Holding on to this bacterial polymerase nucleotidyl transferase domain-containing protein means covering two kinds of surface at once. A helix offers oily side chains with arginines among them, while the neighbouring strands and loops present charges and backbone groups that need polar partners.

The target sequence: MSSVLQRRKAQQAELIALGRQFAERAKAALGAVTVWVYGSVARGDFNVWSDVDVLLVAARLPEDPLERFRLLIHLAPPGVEPKGYTEAEFRRFLQQRKAQVLAMLRPRILLVDDLHLEAQLSKAMDARP

The starting binder, 64 residues long: NKKEIVKEILELLKKAFTNKEQKKEIDKYIKEVEEHGIKSAKKFFKKLKKRSSMVKWVYDMVFN

Predicted complex (target, then binder):
């Protein structure tokens, strides 16, 4: 009984550690970043086939979508599924209270917050439409 | 030029995914796109978008 719970906790920790690897690589390549884990790993309802969903925010990213995706995949270890927004894009989403973005990050696990976005996100979550 | 963009997206997804069966399926669709154009890939992306927020994000950014 307890060994099943211990294995799930260990697996979640391994998945979060993959997200941390991505965050470290992103910080090295891009400077100041904010990175969250979201999705099934953050919710705790992952399965054996789940990849780690991560959201990156950085001051600068390629404007071309394919170049941006190429960069994010280059930084990601296998098993990490990255998405990325610029700081300007993400702050605009928060100002506009984009429901899809807010829902995606509920719940979330903060890995690094160089851009100081966690407090702003939490405020947007509390301010109901 | 959409054909080459779709093929590169599929190659990049292949690098991200760890599931061997998904990788085989991606290889199949890379061949389908090369031989028959991007319409065959559209159904595959629609399927993947339901399971992957990353796939939905990249598809929307590139094609919408």
């Amino acid at each position: 009984m307890s060994s099943v719970l211990q294995r799930r906790k260990a697996q979640q920790a391994e998945l979060i550690a993959l997200g941390r690897q991505f965050a470290e690589r992103a910080k090295a390549a891009l400077g100041a970043v904010t990175v969250w884990v979201y999705g099934s790993v953050a919710r705790g309802d992952f399965n054996v086939w789940s990849d780690v969903d991560v959201l990156l925010v950085a001051a600068r990213l390629p404007e071309d979508p394919l170049e941006r995706f190429r960069l994010l995949i280059h930084l990601a270890p296998p098993g990490v599924e990255p998405k990325g927004y610029t700081e300007a894009e993400f702050r605009r989403f928060l100002q506009q209270r984009k429901a899809q973005v807010l829902a995606m990050l509920r719940p979330r696990i903060l890995l690094v917050d160089d851009l100081h976005l966690e407090a702003q996100l939490s405020k947007a979550m509390d301010a109901r439409p | 030029n959409k054909k080459e963009i779709v093929k590169e997206i599929l190659e990049l997804l292949k690098k991200a995914f760890t599931n061997k069966e998904q990788k085989k399926e991606i290889d199949k669709y890379i061949k389908e796109v090369e031989e028959h154009g991007i319409k065959s890939a559209k159904k595959f992306f629609k399927k993947l978008k339901k399971r992957s927020s990353m796939v939905k994000w990249v598809y929307d950014m590139v094609f919408n």

All structures and binding outcomes here are computed predictions, with no affinity measurements behind them. The binder meets the target mainly through helices 1 and 4. Each trial mutates the reference, meaning the best design so far, and is compared with it.

## Trial 1: Swapping charge and grease

What happens with Glu8Leu and Leu12Glu in helix 1, plus Val58Trp in helix 4? The design ranks far lower, and its position on the target becomes uncertain. Glu8 formed a salt bridge with target Arg70, Leu12 lay against target Phe69, Arg70 and Ile73, and Val58 met Phe69. Losing the bridge, burying a charge or crowding Phe69 could each be responsible.

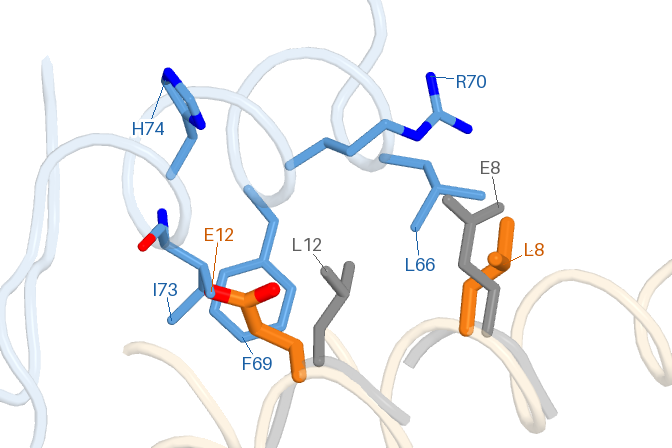
Leu12Glu and Glu8Leu, overlaid on the earlier pose near target Leu66, Phe69, Arg70 and Ile73, with old side chains gray, new ones orange and target residues blue. Each close-up shows one of several predicted models, with close polar atoms joined by dashes; the discussion ignores those that don't recur across predictions.

## Trial 2: A shorter acid

Can Glu8Asp stand in for the original? It is predicted to bind far worse, with no reliable placement. Aspartate keeps the charge but is one carbon shorter, so it may struggle both to reach target Arg70 and to rest against Leu66 as glutamate did.

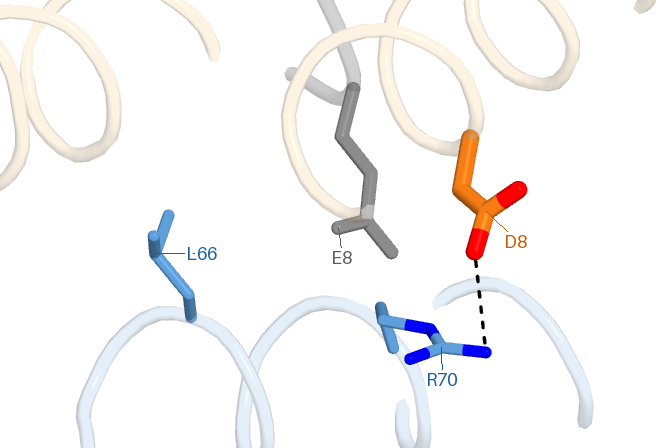
Glu8Asp beside target Leu66 and Arg70.

## Trial 3: A loop and helix 4

How do Thr18Leu, in the loop after helix 1, and Lys56Thr and Val58Tyr in helix 4 fare? Together they rank far lower, leaving the pose unresolved. Thr18 touched target Pro78, and Lys56 only grazed target Gln100. Tyrosine may be too bulky for valine's place against target Phe69, though the three effects cannot be separated.

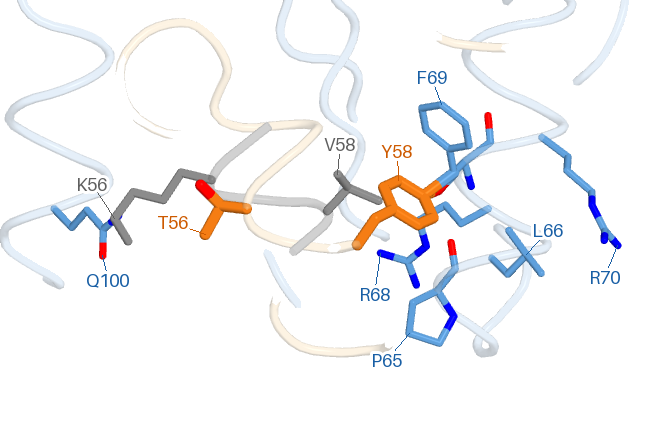
Val58Tyr and Lys56Thr with target Pro65, Leu66, Phe69 and Gln100.

## Trial 4: Resizing helix 1

What about Ile9Val, Leu13Val and Lys15Phe? Predicted binding is far worse, and no dependable complex emerges. Ile9 brushed target Leu66 and Phe69, Leu13 met Phe69, and Lys15 lay along Ile73. Valine favors helices less than leucine does, and phenylalanine is stiffer than lysine, but the old contacts identify no culprit.

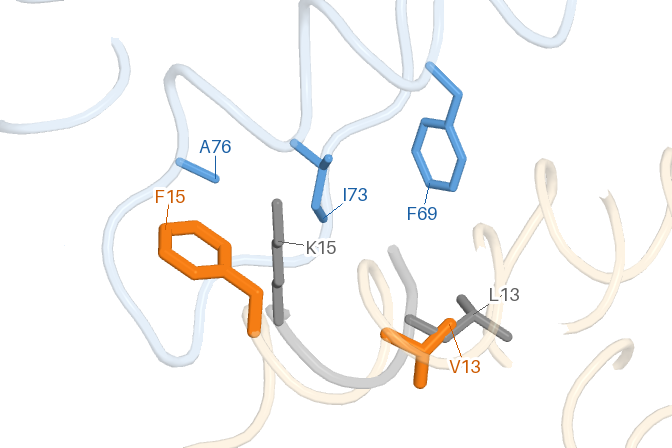
Lys15Phe and Leu13Val near target Phe69, Ile73 and Ala76.

## Trial 5: Adding positive charge

Does the site welcome Phe17Arg in the loop, with Met54Lys and Val58Met in helix 4? This variant ranks far lower and cannot be placed with confidence. Phe17 and Met54 both touched target Glu81, which might seem to invite a positive partner. But Met54 also covered target Phe69 and Pro82, where burying a charge is probably costly, and the Val58 contact with Phe69 is altered too.

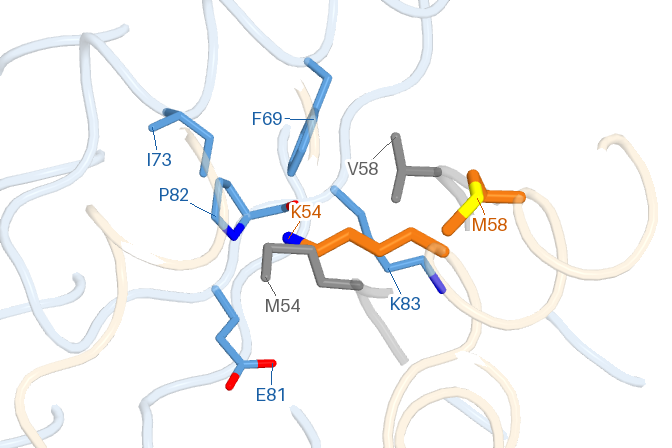
Met54Lys and Val58Met, overlaid on the earlier pose near target Phe69, Glu81 and Pro82.

## Trial 6: One more carbon

What does Val58Leu do alone? The design is predicted to bind far worse. Leucine still meets target Phe69, but binder Ser53 stops nestling against target Tyr38. Leucine branches farther from the backbone than valine, and that shape may nudge helix 4 out of position.

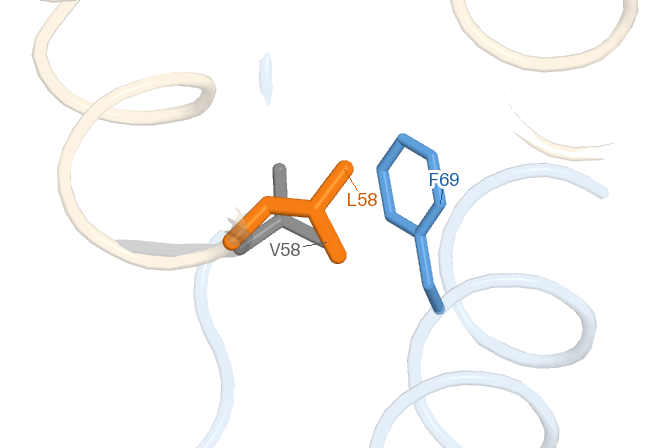
Val58Leu against target Phe69.

## Trial 7: A more polar helix 4

Can helix 4 take Ser53Gln, Met54Asp and Trp57Asp? The result ranks far lower, with no trustworthy pose. Ser53 hydrogen-bonded to target Tyr38 and Lys83, while Trp57 spread across target Arg68, Leu72, Lys83, Gly84 and Tyr85. Two small acids probably cannot replace the surface that methionine and tryptophan buried.

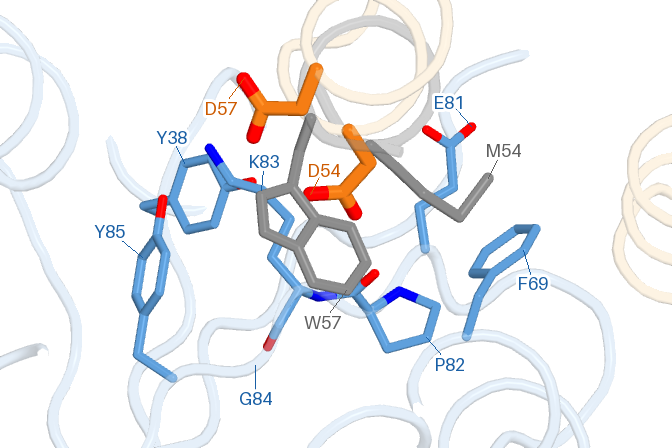
Met54Asp and Trp57Asp, overlaid on the earlier pose near target Phe69 and Glu81 through Tyr85.

## Trial 8: A ring at position 12

How does Leu12Tyr compare? Binding is predicted to be far worse, and the docking is uncertain. Leucine fitted among target Phe69, Arg70 and Ile73. A longer, rigid ring tipped with a hydroxyl probably suits that space poorly.

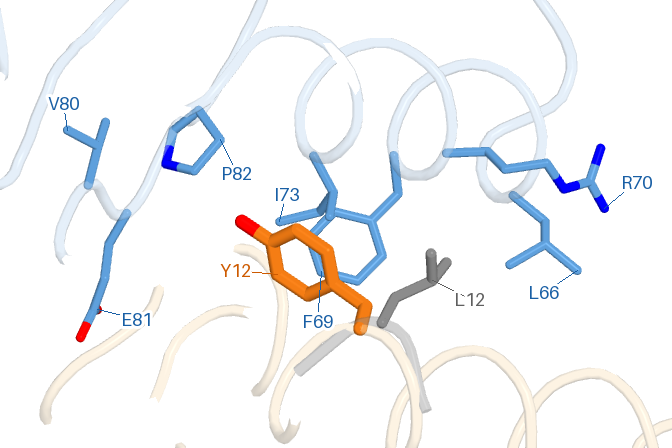
Leu12Tyr, overlaid on the earlier pose near target Phe69, Arg70 and Ile73.

## Trial 9: Both contact helices

What follows from Ile5Pro and Glu8Asn in helix 1, with Met54Leu in helix 4? The combination ranks far lower. Proline keeps little of isoleucine's contact with target Leu66, neutral asparagine loses the Arg70 salt bridge, and leucine retains Phe69 and Glu81 but misses Pro82. Binder Trp57 gains a hydrogen bond to target Tyr85, but those from binder Ala16 to Gly79 and Ser52 to Glu81 disappear, suggesting a broader loosening.

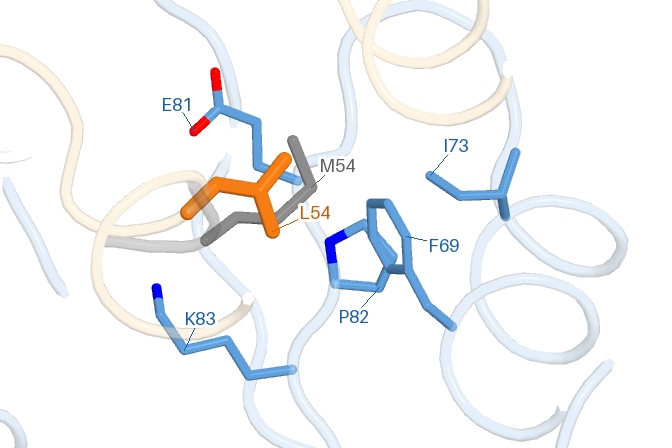
Met54Leu near target Phe69, Glu81 and Pro82.

## Trial 10: Lysine at position 61

Is there room for Met61Lys, late in helix 4? It is predicted to bind far worse, without a settled pose. Methionine rested on target Pro65. Lysine is similarly long and flexible, but its charge is probably unwelcome beside that nonpolar ring and the nearby target Arg68.

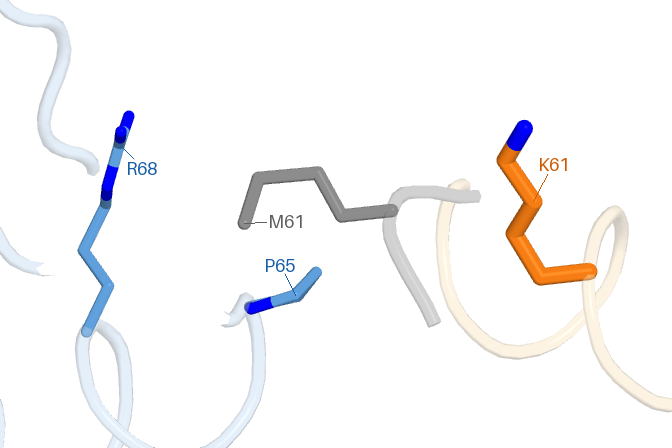
Met61Lys, overlaid on the earlier pose near target Pro65 and Arg68.

## Trial 11: Trimming the helix end

Does Val62Ala matter? The design ranks lower. Valine only skimmed target Pro65 and Leu66, and alanine makes no lasting contact. Binder Met61 picks up target Phe69 while Trp57 loses Gly84 and Tyr85, so this peripheral valine may help set the angle of helix 4.

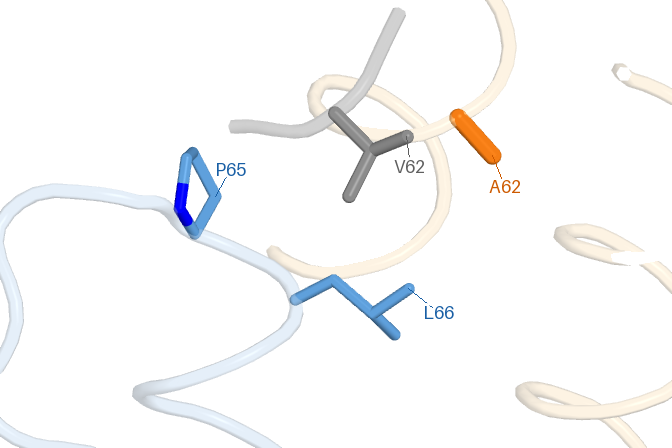
Val62Ala near target Pro65 and Leu66.

## Trial 12: Three scattered positions

What comes of Thr18Ala in the loop, Phe45Leu in helix 3 and Val58Ile in helix 4? The trio is predicted to bind better and becomes the reference. Ala18 trades threonine's contact with target Pro78 for faint ones with Asp51 and Gly79, and position 45 stays off the interface. Isoleucine keeps valine's branching next to the backbone and reaches target Pro65 as well as Phe69. That is a plausible gain, although no mutation here is tested alone.

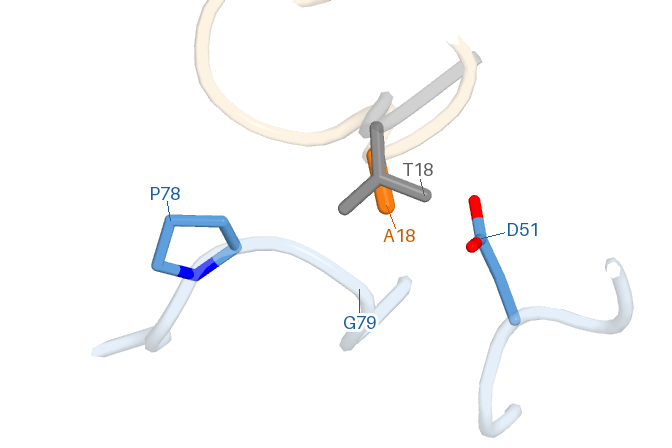
Thr18Ala near target Asp51, Pro78 and Gly79.

## Trial 13: Proline in helix 2

What does Lys20Pro change? The design ranks about the same, so the reference stays. Lysine had no consistent target contact, whereas proline leans on target Trp49. Proline is often tolerated at the start of a helix, but the extra contact brings no evident benefit.

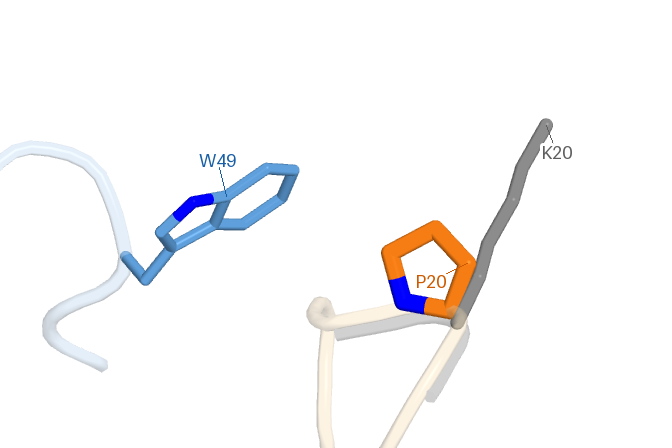
Lys20Pro beside target Trp49.

## Trial 14: Alanine at position 13

How does Leu13Ala in helix 1 fare? It ranks higher and is carried forward. Alanine keeps just a trace of leucine's contact with target Phe69. Binder Trp57 gives up Phe69 and gains a hydrogen bond to target Tyr85, and Val62 settles against target Leu66, while Glu8 and Ser53 lose their packing with Leu66 and Tyr38. Removing bulk may let the helices seat differently around Phe69.

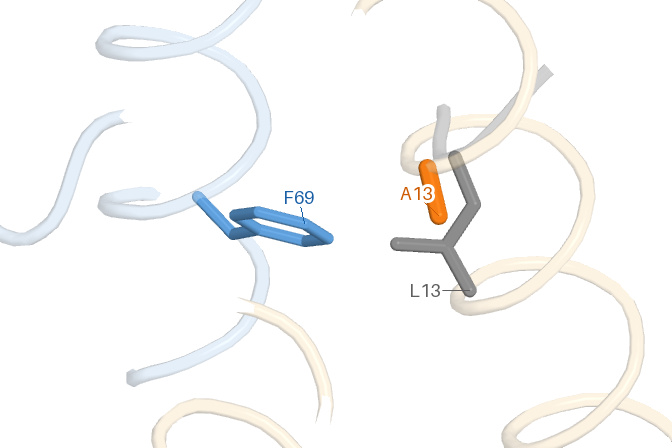
Leu13Ala near target Phe69.

## Trial 15: Revisiting two positions

What if Ala13Leu and Ile58Val are combined with Ser40Ala in helix 3? Predicted binding is worse. Leu13 returns to target Phe69, Val58 no longer reaches Pro65, and position 40 remains away from the target. The contact shifts of trial 14 all reverse, which points toward the two reversions without apportioning the loss.

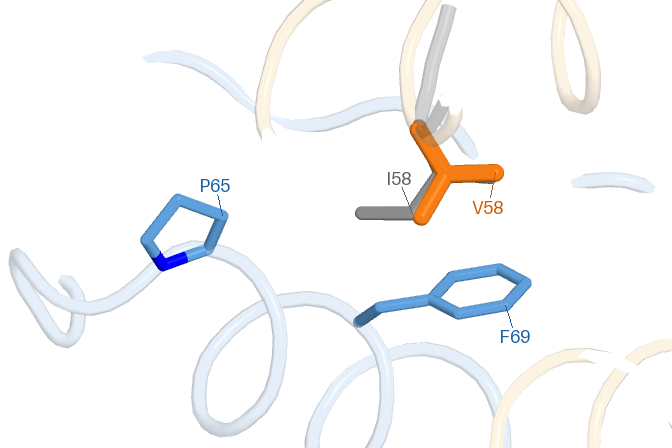
Ile58Val near target Pro65 and Phe69.

## Trial 16: Long polar side chains

Could Asn19Arg in the loop work with Ser53Gln and Trp57Glu in helix 4? The variant ranks far lower, its placement unclear. Asn19 was only loosely near target Trp49. Glutamine may be too long for serine's hydrogen bonds to target Tyr38 and Lys83, and glutamate, despite positive neighbours, lacks tryptophan's broad face and the ring NH available to target Tyr85.

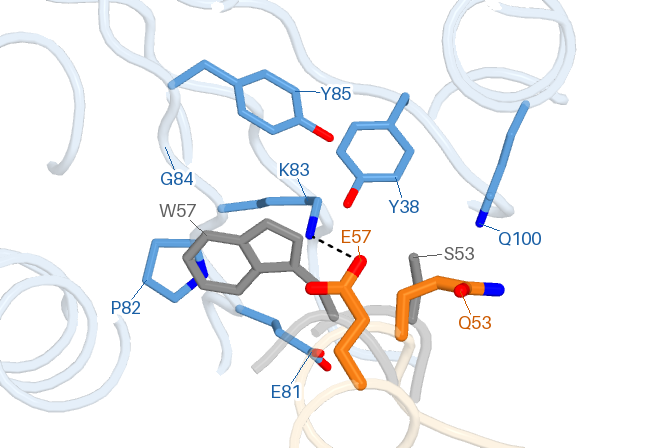
Trp57Glu and Ser53Gln near target Tyr38, Lys83, Gly84 and Tyr85.

## Trial 17: Around the end of helix 1

And Ala16Ile and Phe17Leu, together with Ile58Gln in helix 4? They are predicted to bind far worse, and no convincing pose results. Ala16 shared a backbone hydrogen bond with target Gly79, a close approach that isoleucine could obstruct. Phe17 lay against target Glu81, and glutamine brings polarity to the spot where Ile58 met Pro65 and Phe69. Any of these could contribute.

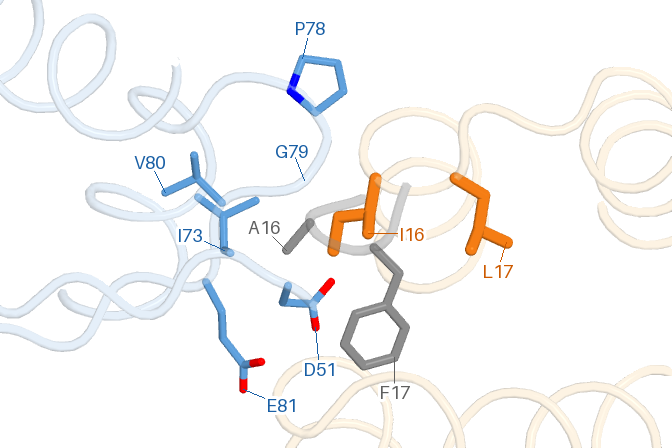
Ala16Ile and Phe17Leu near target Pro78, Gly79 and Glu81.

## What the target asks for

The best design is the one from trial 14, carrying Leu13Ala, Thr18Ala, Phe45Leu and Val58Ile. It ranks far higher than the start, with a confidently modelled interface in which the Ala18 backbone also hydrogen-bonds to target Asp51.

Its sequence: NKKEIVKEILELAKKAFANKEQKKEIDKYIKEVEEHGIKSAKKFLKKLKKRSSMVKWIYDMVFN

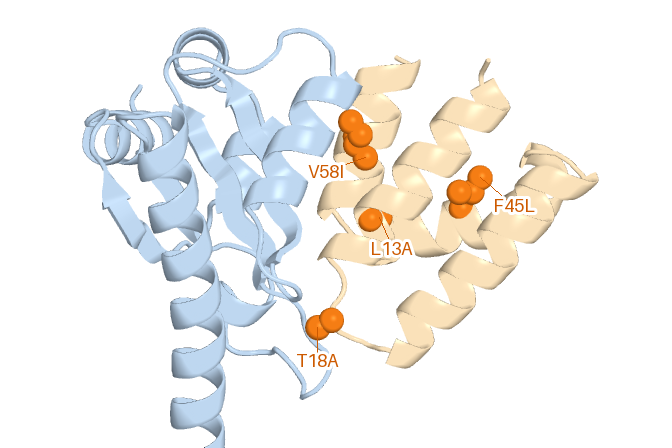
The final complex, with the target pale blue, the binder pale orange and side chains that differ from the start as orange spheres.

The predictions favor a carefully sized nonpolar surface around target Pro65, Leu66 and Phe69. On the binder, that means leucine at 12, a small alanine at 13, methionine at 54 and 61, and valine at 62, with Ile5 covering Leu66. Position 58 appears to want a nonpolar side chain branched next to the backbone, with isoleucine in the best design.

Around that patch, they favor glutamate at 8 to reach target Arg70 and tryptophan at 57 to span Arg68 and the strand through Tyr85. The best design also keeps hydrogen bonds from Ala16 to target Gly79, Ser52 to Glu81, and Ser53 to Tyr38 and Lys83, though none is tested in isolation.

The clearest things to avoid are a shorter acid at 8, tyrosine at 12, leucine at 58, lysine at 61 and alanine at 62. Charges at 12, 54 or 57 and aromatic rings at 58 also look unfavorable, but that evidence comes only from combined mutations.